# Reading the interface of a minibinder, mutation by mutation

The target is DNA polymerase epsilon subunit 3 from Ancylostoma duodenale, or possibly one domain of it.

Target sequence: MSDPKAEDLRLPMAVLSRVMKSCLPNGAAVSKDARTQIMRACAVFILYLLSQAEEHATSKKRKTVNVEDVMVGLKTAGFESIHETVSRIVYYV

Starting minibinder: MSKKQRKELRKMKKQIIDLGILISLLEGVIADNKEDVEEMKKEGDVKEEEIEEAEDKVKRREDALKALKKIARILKKEFKKLKKEYEEEDS

Modelled complex:
Amino acid sequence: MSDPKAEDLRLPMAVLSRVMKSCLPNGAAVSKDARTQIMRACAVFILYLLSQAEEHATSKKRKTVNVEDVMVGLKTAGFESIHETVSRIVYYV
Amino acid sequence: MSKKQRKELRKMKKQIIDLGILISLLEGVIADNKEDVEEMKKEGDVKEEEIEEAEDKVKRREDALKALKKIARILKKEFKKLKKEYEEEDS
């Protein structure tokens, strides 16, 4: 069963267009059903990233979410490249 | 500028663009969550503790948005620094 909250989420059309351009061949037509599924996938994805960041904050006994927590969310959600690059910059002391 | 240096800058540019997309997605989620909180307040049968939980969720996600924006700023600053340094090495 899909997340009802994700199904109701309305993302800005500019963001959806940007995602579709990055994922689809040039000039590809996108059906109404395909646009709906892409919107759901984006919503599920960002919610997953957030849940991982929030879980990390909770594991550190904090109610607030900070940069460290979001870095964990990025790594877990498949943005390990960003995590690696930013970690090198920040860890340089 | 060397081939390795150009590849590094292109990688960082893509990372910055990806963060911009993530920031936009999170902004959409927060806007929707705020609408949900307003709807809950209009309904006479929603418990106060449920409204408080929804408001806490909005606040945590606003904190996450600030953190994402900070991460993007870190990358943008480093990108500009490296680009300048690599361009000066060629002169």

Every structure here is predicted, and every effect on binding is computed from those models rather than measured.

## 1. Q15E/D45N

Binder Q15 hydrogen-bonds to target S81 and T85 and rests against I82, while D45 sits in a binder loop without lasting target contact. What does Q15E/D45N do?

The pair is predicted to be tolerated, and the starting design remains the running best. E15 keeps hydrogen bonds to both side chains but loses the one to the S81 backbone. Glutamate's similar shape probably lets it do most of glutamine's job.

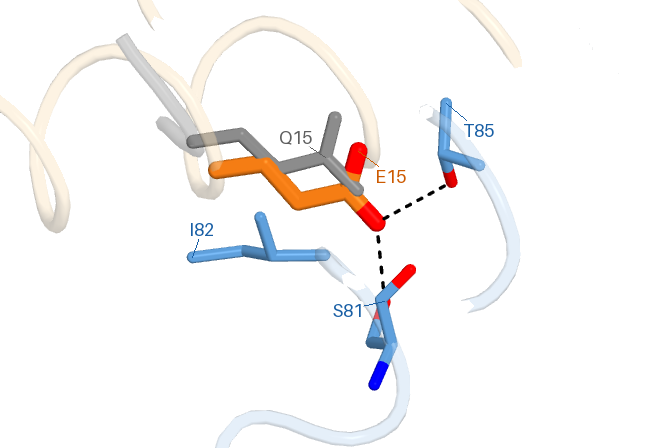
Q15E beside target S81, I82 and T85, with the old side chain gray, the new one orange and target residues blue. Dashes in these pictures mark polar contacts in a single prediction; only those that persist from model to model count as bonds in the text.

## 2. K11E/I71L

K11, on the binder's first helix, grazes target S81 and T85, while I71, on its second, lies against target V67, V70 and M71. How does K11E/I71L fare?

Predicted affinity holds steady, and the running best stays. E11 makes no lasting contact, and L71 trades target V70 for V86. This nonpolar patch seems to accept either aliphatic shape.

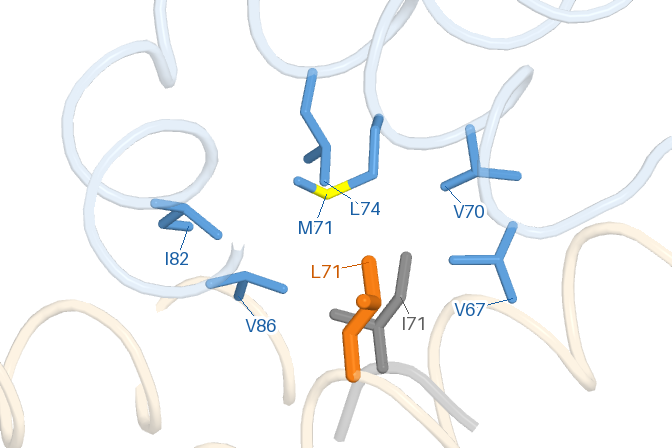
I71L among target V67, V70, M71 and V86.

## 3. R61V/I71Y

Binder R61 leans on target L50 and forms a salt bridge with E54, and binder I71 meets target V67, V70 and M71. What follows from R61V/I71Y?

Predicted affinity decreases sharply, and the candidate is dropped. The binder cannot be placed reliably, so its new contacts are unknown. Valine cannot form the salt bridge and tyrosine may crowd the nonpolar patch, but either mutation could be responsible.

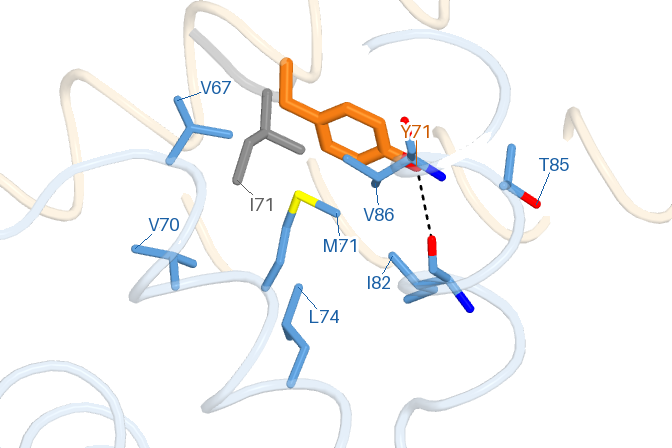
I71Y with target V67, V70, M71, L74 and V86.

## 4. D36E/A64R

Binder D36 makes a salt bridge with target K5, and binder A64 lightly brushes target L50, V65 and V70. What is the effect of D36E/A64R?

This candidate is predicted to bind far worse and is discarded. No trustworthy arrangement of the complex emerges. Since D36E keeps its charge, the likelier cause is a long, charged arginine in a tight nonpolar space, though the pairing leaves this unproven.

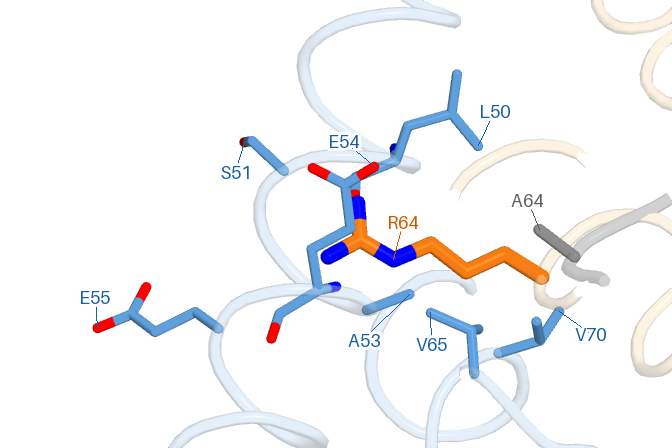
A64R laid onto the earlier design's pose, near target L50, A53, E54, V65 and V70.

## 5. L25H/I74S

Binder L25 nestles against target L11, C42 and I46, and binder I74 touches target I89. How does L25H/I74S compare with the running best?

It is predicted to be severely damaging and is not kept. H25 retains C42 and I46 but loses L11, S74 only skims I89 and V90, and binder L22 parts from target L49. Both mutations put polar groups against nonpolar surface, which plausibly explains the loss.

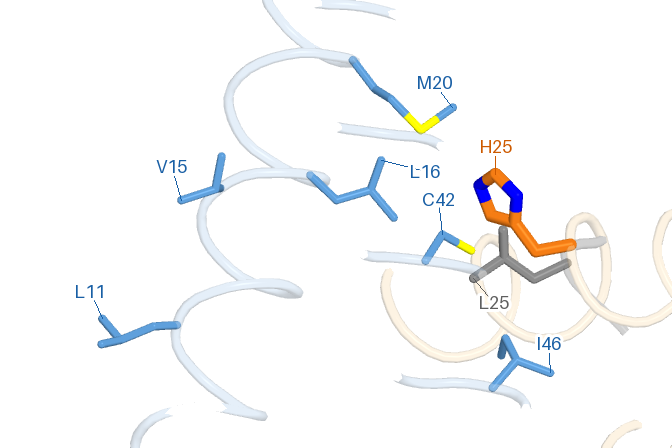
L25H amid target L11, V15, C42 and I46.

## 6. D18E/K70R

Binder D18 lies against target F79, and binder K70 against target V67. Does D18E/K70R change anything?

Predicted binding is about the same, so the running best stands. Both new residues keep their partners, probably because each preserves the charge and roughly the shape of the old one. Added contacts elsewhere, including binder I74 with target V90, bring no evident benefit.

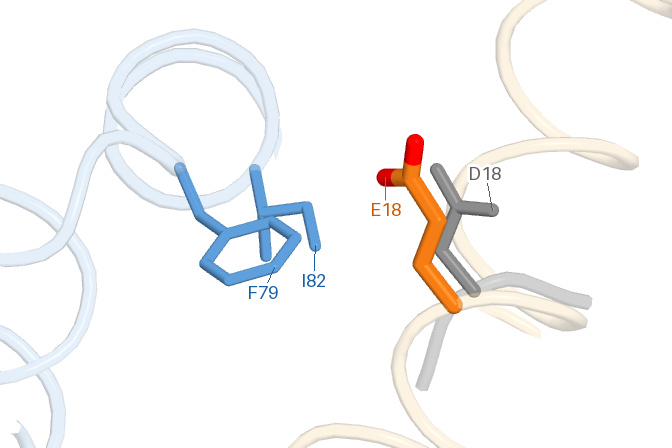
D18E next to target F79 and I82.

## 7. V29I/K70Y

Binder V29 contacts target L9, while binder K70 rests on target V67. What happens with V29I/K70Y?

The mutations are predicted to be tolerated but are not carried forward. I29 adds target I46, and Y70 stays on V67. Binder L22 loses target F45 and binder R61 loses its salt bridge, so gains and losses may cancel.

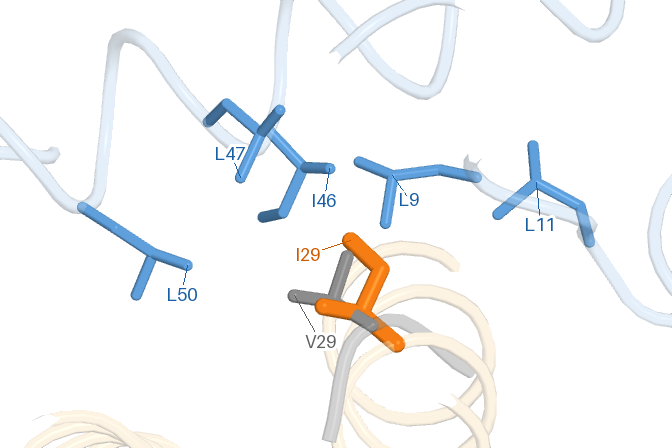
V29I with target L9, L11, I46 and L47.

## 8. I17K/D32G

On the binder's first helix, I17 has no regular partner and D32 touches target L9. What comes of I17K/D32G?

Predicted affinity increases, and this candidate becomes the running best. K17 hydrogen-bonds to the backbone of target S22, while G32 makes no lasting contact. Elsewhere, binder L26 gains target I46 and binder L68 loses target V70. The new hydrogen bond may help, as may removing an acid near target D8, but their shares cannot be separated.

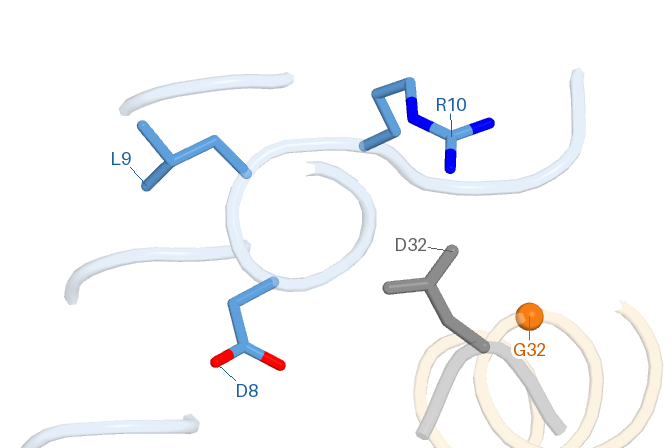
D32G beside target D8, L9 and R10.

## 9. Q15R/V29A

Binder Q15 still hydrogen-bonds to target S81 and T85, and binder V29 now only grazes target L11, I46 and L47. How does Q15R/V29A turn out?

A large decrease in predicted affinity rules it out. R15 keeps the side-chain hydrogen bonds but not the one to the S81 backbone, and A29 touches target L9. Binder L19 loses target L74, and binder L22 and L26 lose target I46. Q15E gives up the same backbone bond harmlessly, so arginine's size or charge, or the smaller residue at 29, is a likelier cause.

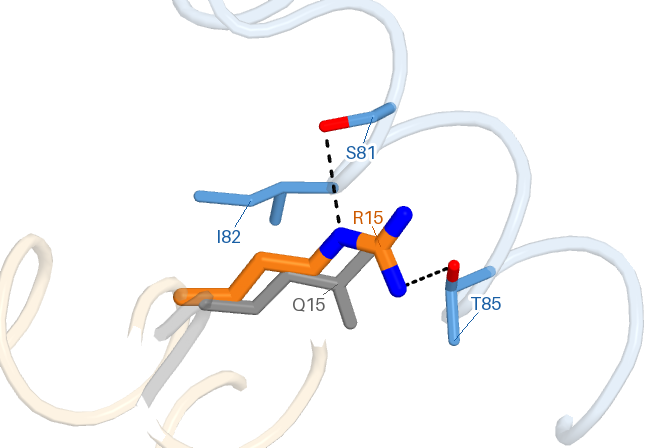
Q15R with target S81, I82 and T85.

## 10. L22F/A64I

Binder L22 sits among target F45, I46, L49 and F79, and binder A64 just reaches target L50, V65 and V70. What does L22F/A64I bring?

The candidate is predicted to bind worse and is set aside. F22 keeps the same partners, and I64 presses on target L50, A53, V65 and V70. However, binder K17, D18 and L19 lose target S22, F79 and L74, respectively. Extra bulk may improve local contact while shifting the first helix out of place.

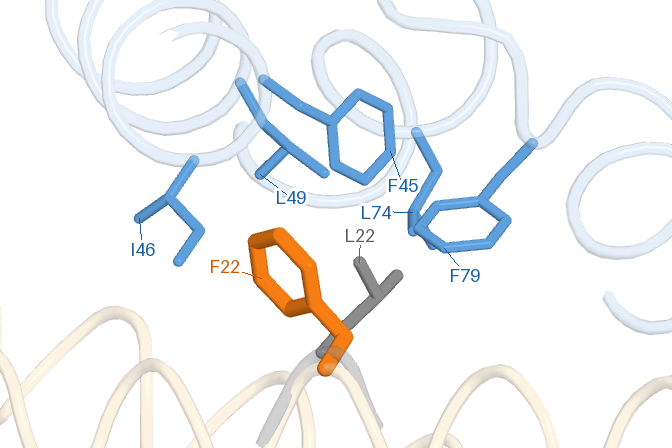
L22F among target F45, I46, L49 and F79.

## 11. K11T/D36H

Binder K11 skims target S81, and binder D36 lies near the similarly charged target E7. Does K11T/D36H matter?

Predicted affinity is essentially unchanged, as is the running best. T11 still skims S81, and H36 brushes target D8. Removing the like-charge pairing gives no clear gain, perhaps because water screens it at the edge of the interface.

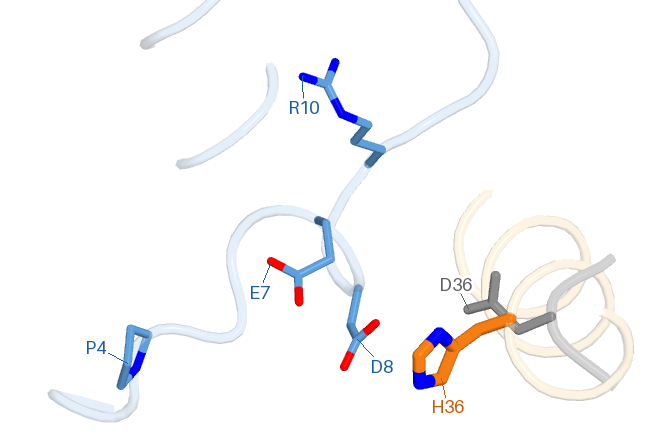
D36H near target P4, E7, D8 and R10.

## 12. K13A/G32V

Neither K13 nor G32, both on the binder's first helix, holds a lasting contact with the target. What results from K13A/G32V?

The pair is predicted to be advantageous and joins I17K in the running best. A13 remains out of contact, but V32 settles against target R10, L11 and P12, and binder I71 gains target L74. Valine offers nonpolar surface that glycine lacks, making it the likelier contributor, although an indirect effect of K13A is possible.

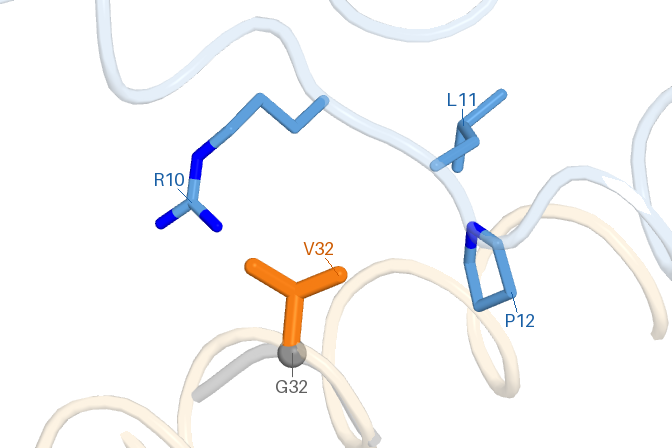
G32V beside target R10, L11 and P12.

## 13. I21M/K70Y

Binder I21 touches target V19, and binder K70 touches target V67. Where does I21M/K70Y lead?

It is predicted to bind about as well and is not adopted. M21 exchanges V19 for target C23, apparently an even trade, while binder I71 loses target L74. Y70 keeps V67, as lysine and arginine do, suggesting that this contact needs no particular chemistry.

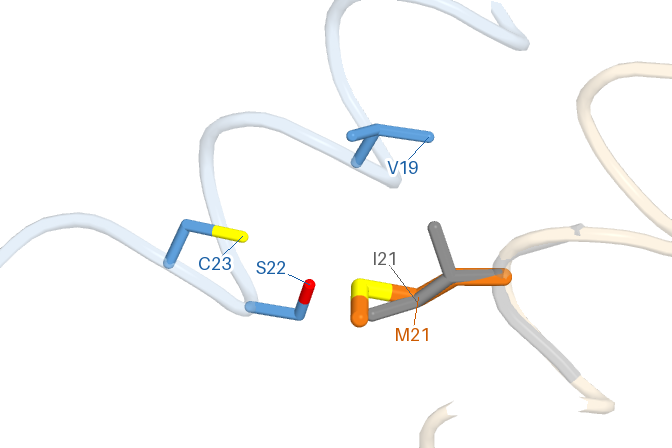
I21M with target V19, S22 and C23.

## 14. L22Y/I74D

Binder L22 is surrounded by target F45, I46, L49 and F79, and binder I74 covers target I89 and V90. How does the complex respond to L22Y/I74D?

Predicted affinity decreases, so the running best is retained. Y22 contacts target F45 and L74, D74 has no steady partner, and binder Q15 loses hydrogen bonds to target T85 and the S81 backbone. An aromatic ring may again fit poorly at 22, and aspartate is probably ill suited to the nonpolar surface facing 74.

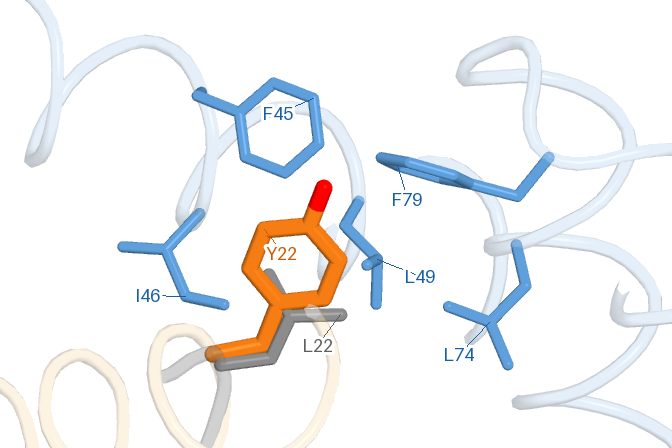
L22Y among target F45, I46, L49, L74 and F79.

## 15. Q15K/I74A

Binder Q15 bonds to target S81 and T85, while binder I74 lies over target I89 and V90. What about Q15K/I74A?

This combination is predicted to be damaging and is left behind. K15 keeps the side-chain hydrogen bonds without the backbone one, and A74 hardly reaches I89. A salt bridge between binder R61 and target E54 does not compensate. A positive residue at 15, less nonpolar cover at 74, or both could be at fault.

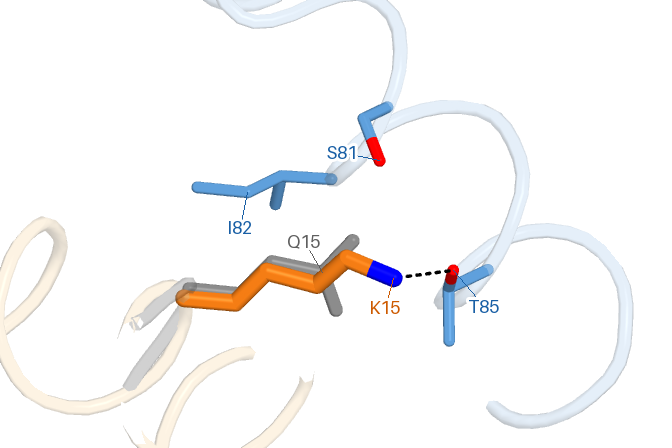
Q15K next to target S81, I82 and T85.

## 16. L26Y/A64S

Binder L26 rests on target I46, and binder A64 faintly touches target L50, V65 and V70. How does L26Y/A64S perform?

Predicted binding stays level, and the running best is unchanged. Y26 spreads across target I46, L49 and L50, while S64 keeps only light contacts, probably because it is still small. Binder D18, L19 and L22 each lose some contact, which may offset the tyrosine's wider reach.

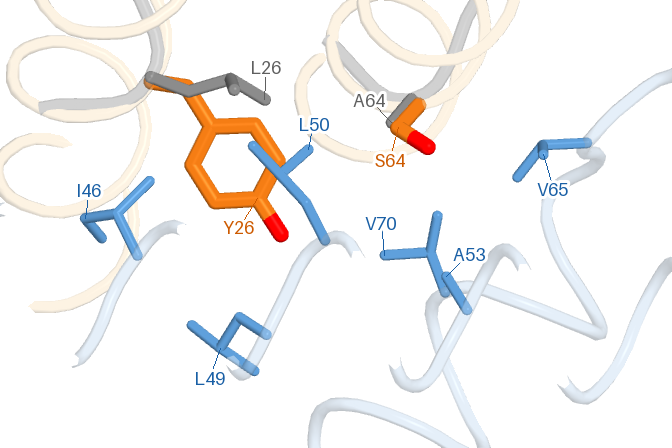
L26Y/A64S with target I46, L49, L50, A53, V65 and V70.

## 17. K11L/L68D

Binder K11 grazes target S81 and T85, and L68, on the binder's second helix, sits against target V70 and L74. What does K11L/L68D do?

It is predicted to bind worse and is not kept. L11 has no lasting contact, D68 only brushes V70 and L74, and binder L19 loses target L74 and I82. Other mutations at 11 are tolerated, so the charge placed against nonpolar residues at 68 is the probable cause.

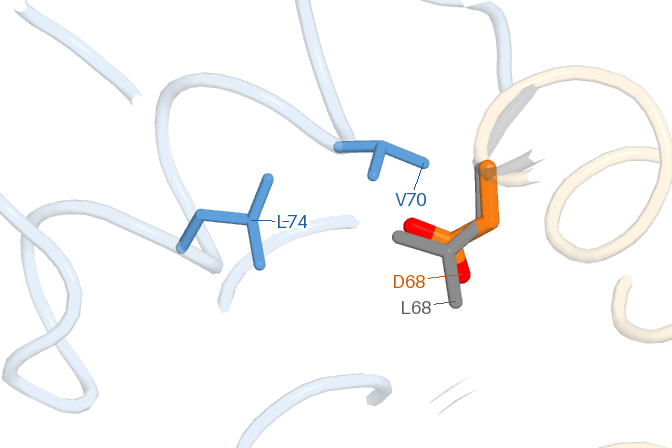
L68D beside target V70 and L74.

## The overall best

Candidate 12 is the overall best. It differs from the start by K13A/I17K/D32V and is predicted to bind better, with a confidently modelled interface.

Final sequence: MSKKQRKELRKMAKQIKDLGILISLLEGVIAVNKEDVEEMKKEGDVKEEEIEEAEDKVKRREDALKALKKIARILKKEFKKLKKEYEEEDS

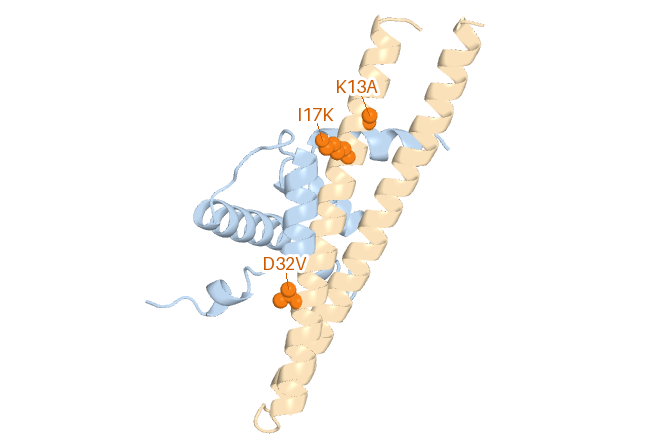
The whole final complex, with the target pale blue, the binder pale orange and side chains that differ from the start as orange spheres.

## What this target wants

The predictions favor two helices presenting aliphatic side chains to a largely nonpolar surface. Binder L19, L22, L25 and L26 cover target residues including F45, I46, L49, L74 and F79, while binder L68, I71, I74 and L75 cover target V70, L74, V86 and I89. Because mutations come in pairs, preferences at single positions remain inferences.

Around this core, the models favor valine at binder position 32 against target R10 to P12, lysine at 17 reaching the target S22 backbone, and glutamine or glutamate at 15 for target S81 and T85. Binder position 64 appears to need a small residue, whereas 11 and 70 accept varied ones.

The predictions argue against polar or charged residues at binder positions 25, 68 and 74, shortening 74, aromatic rings at 22 and possibly 71, bulk at 64, and long positive side chains at 15. They favor adding contacts at the rim while leaving the core's fit undisturbed.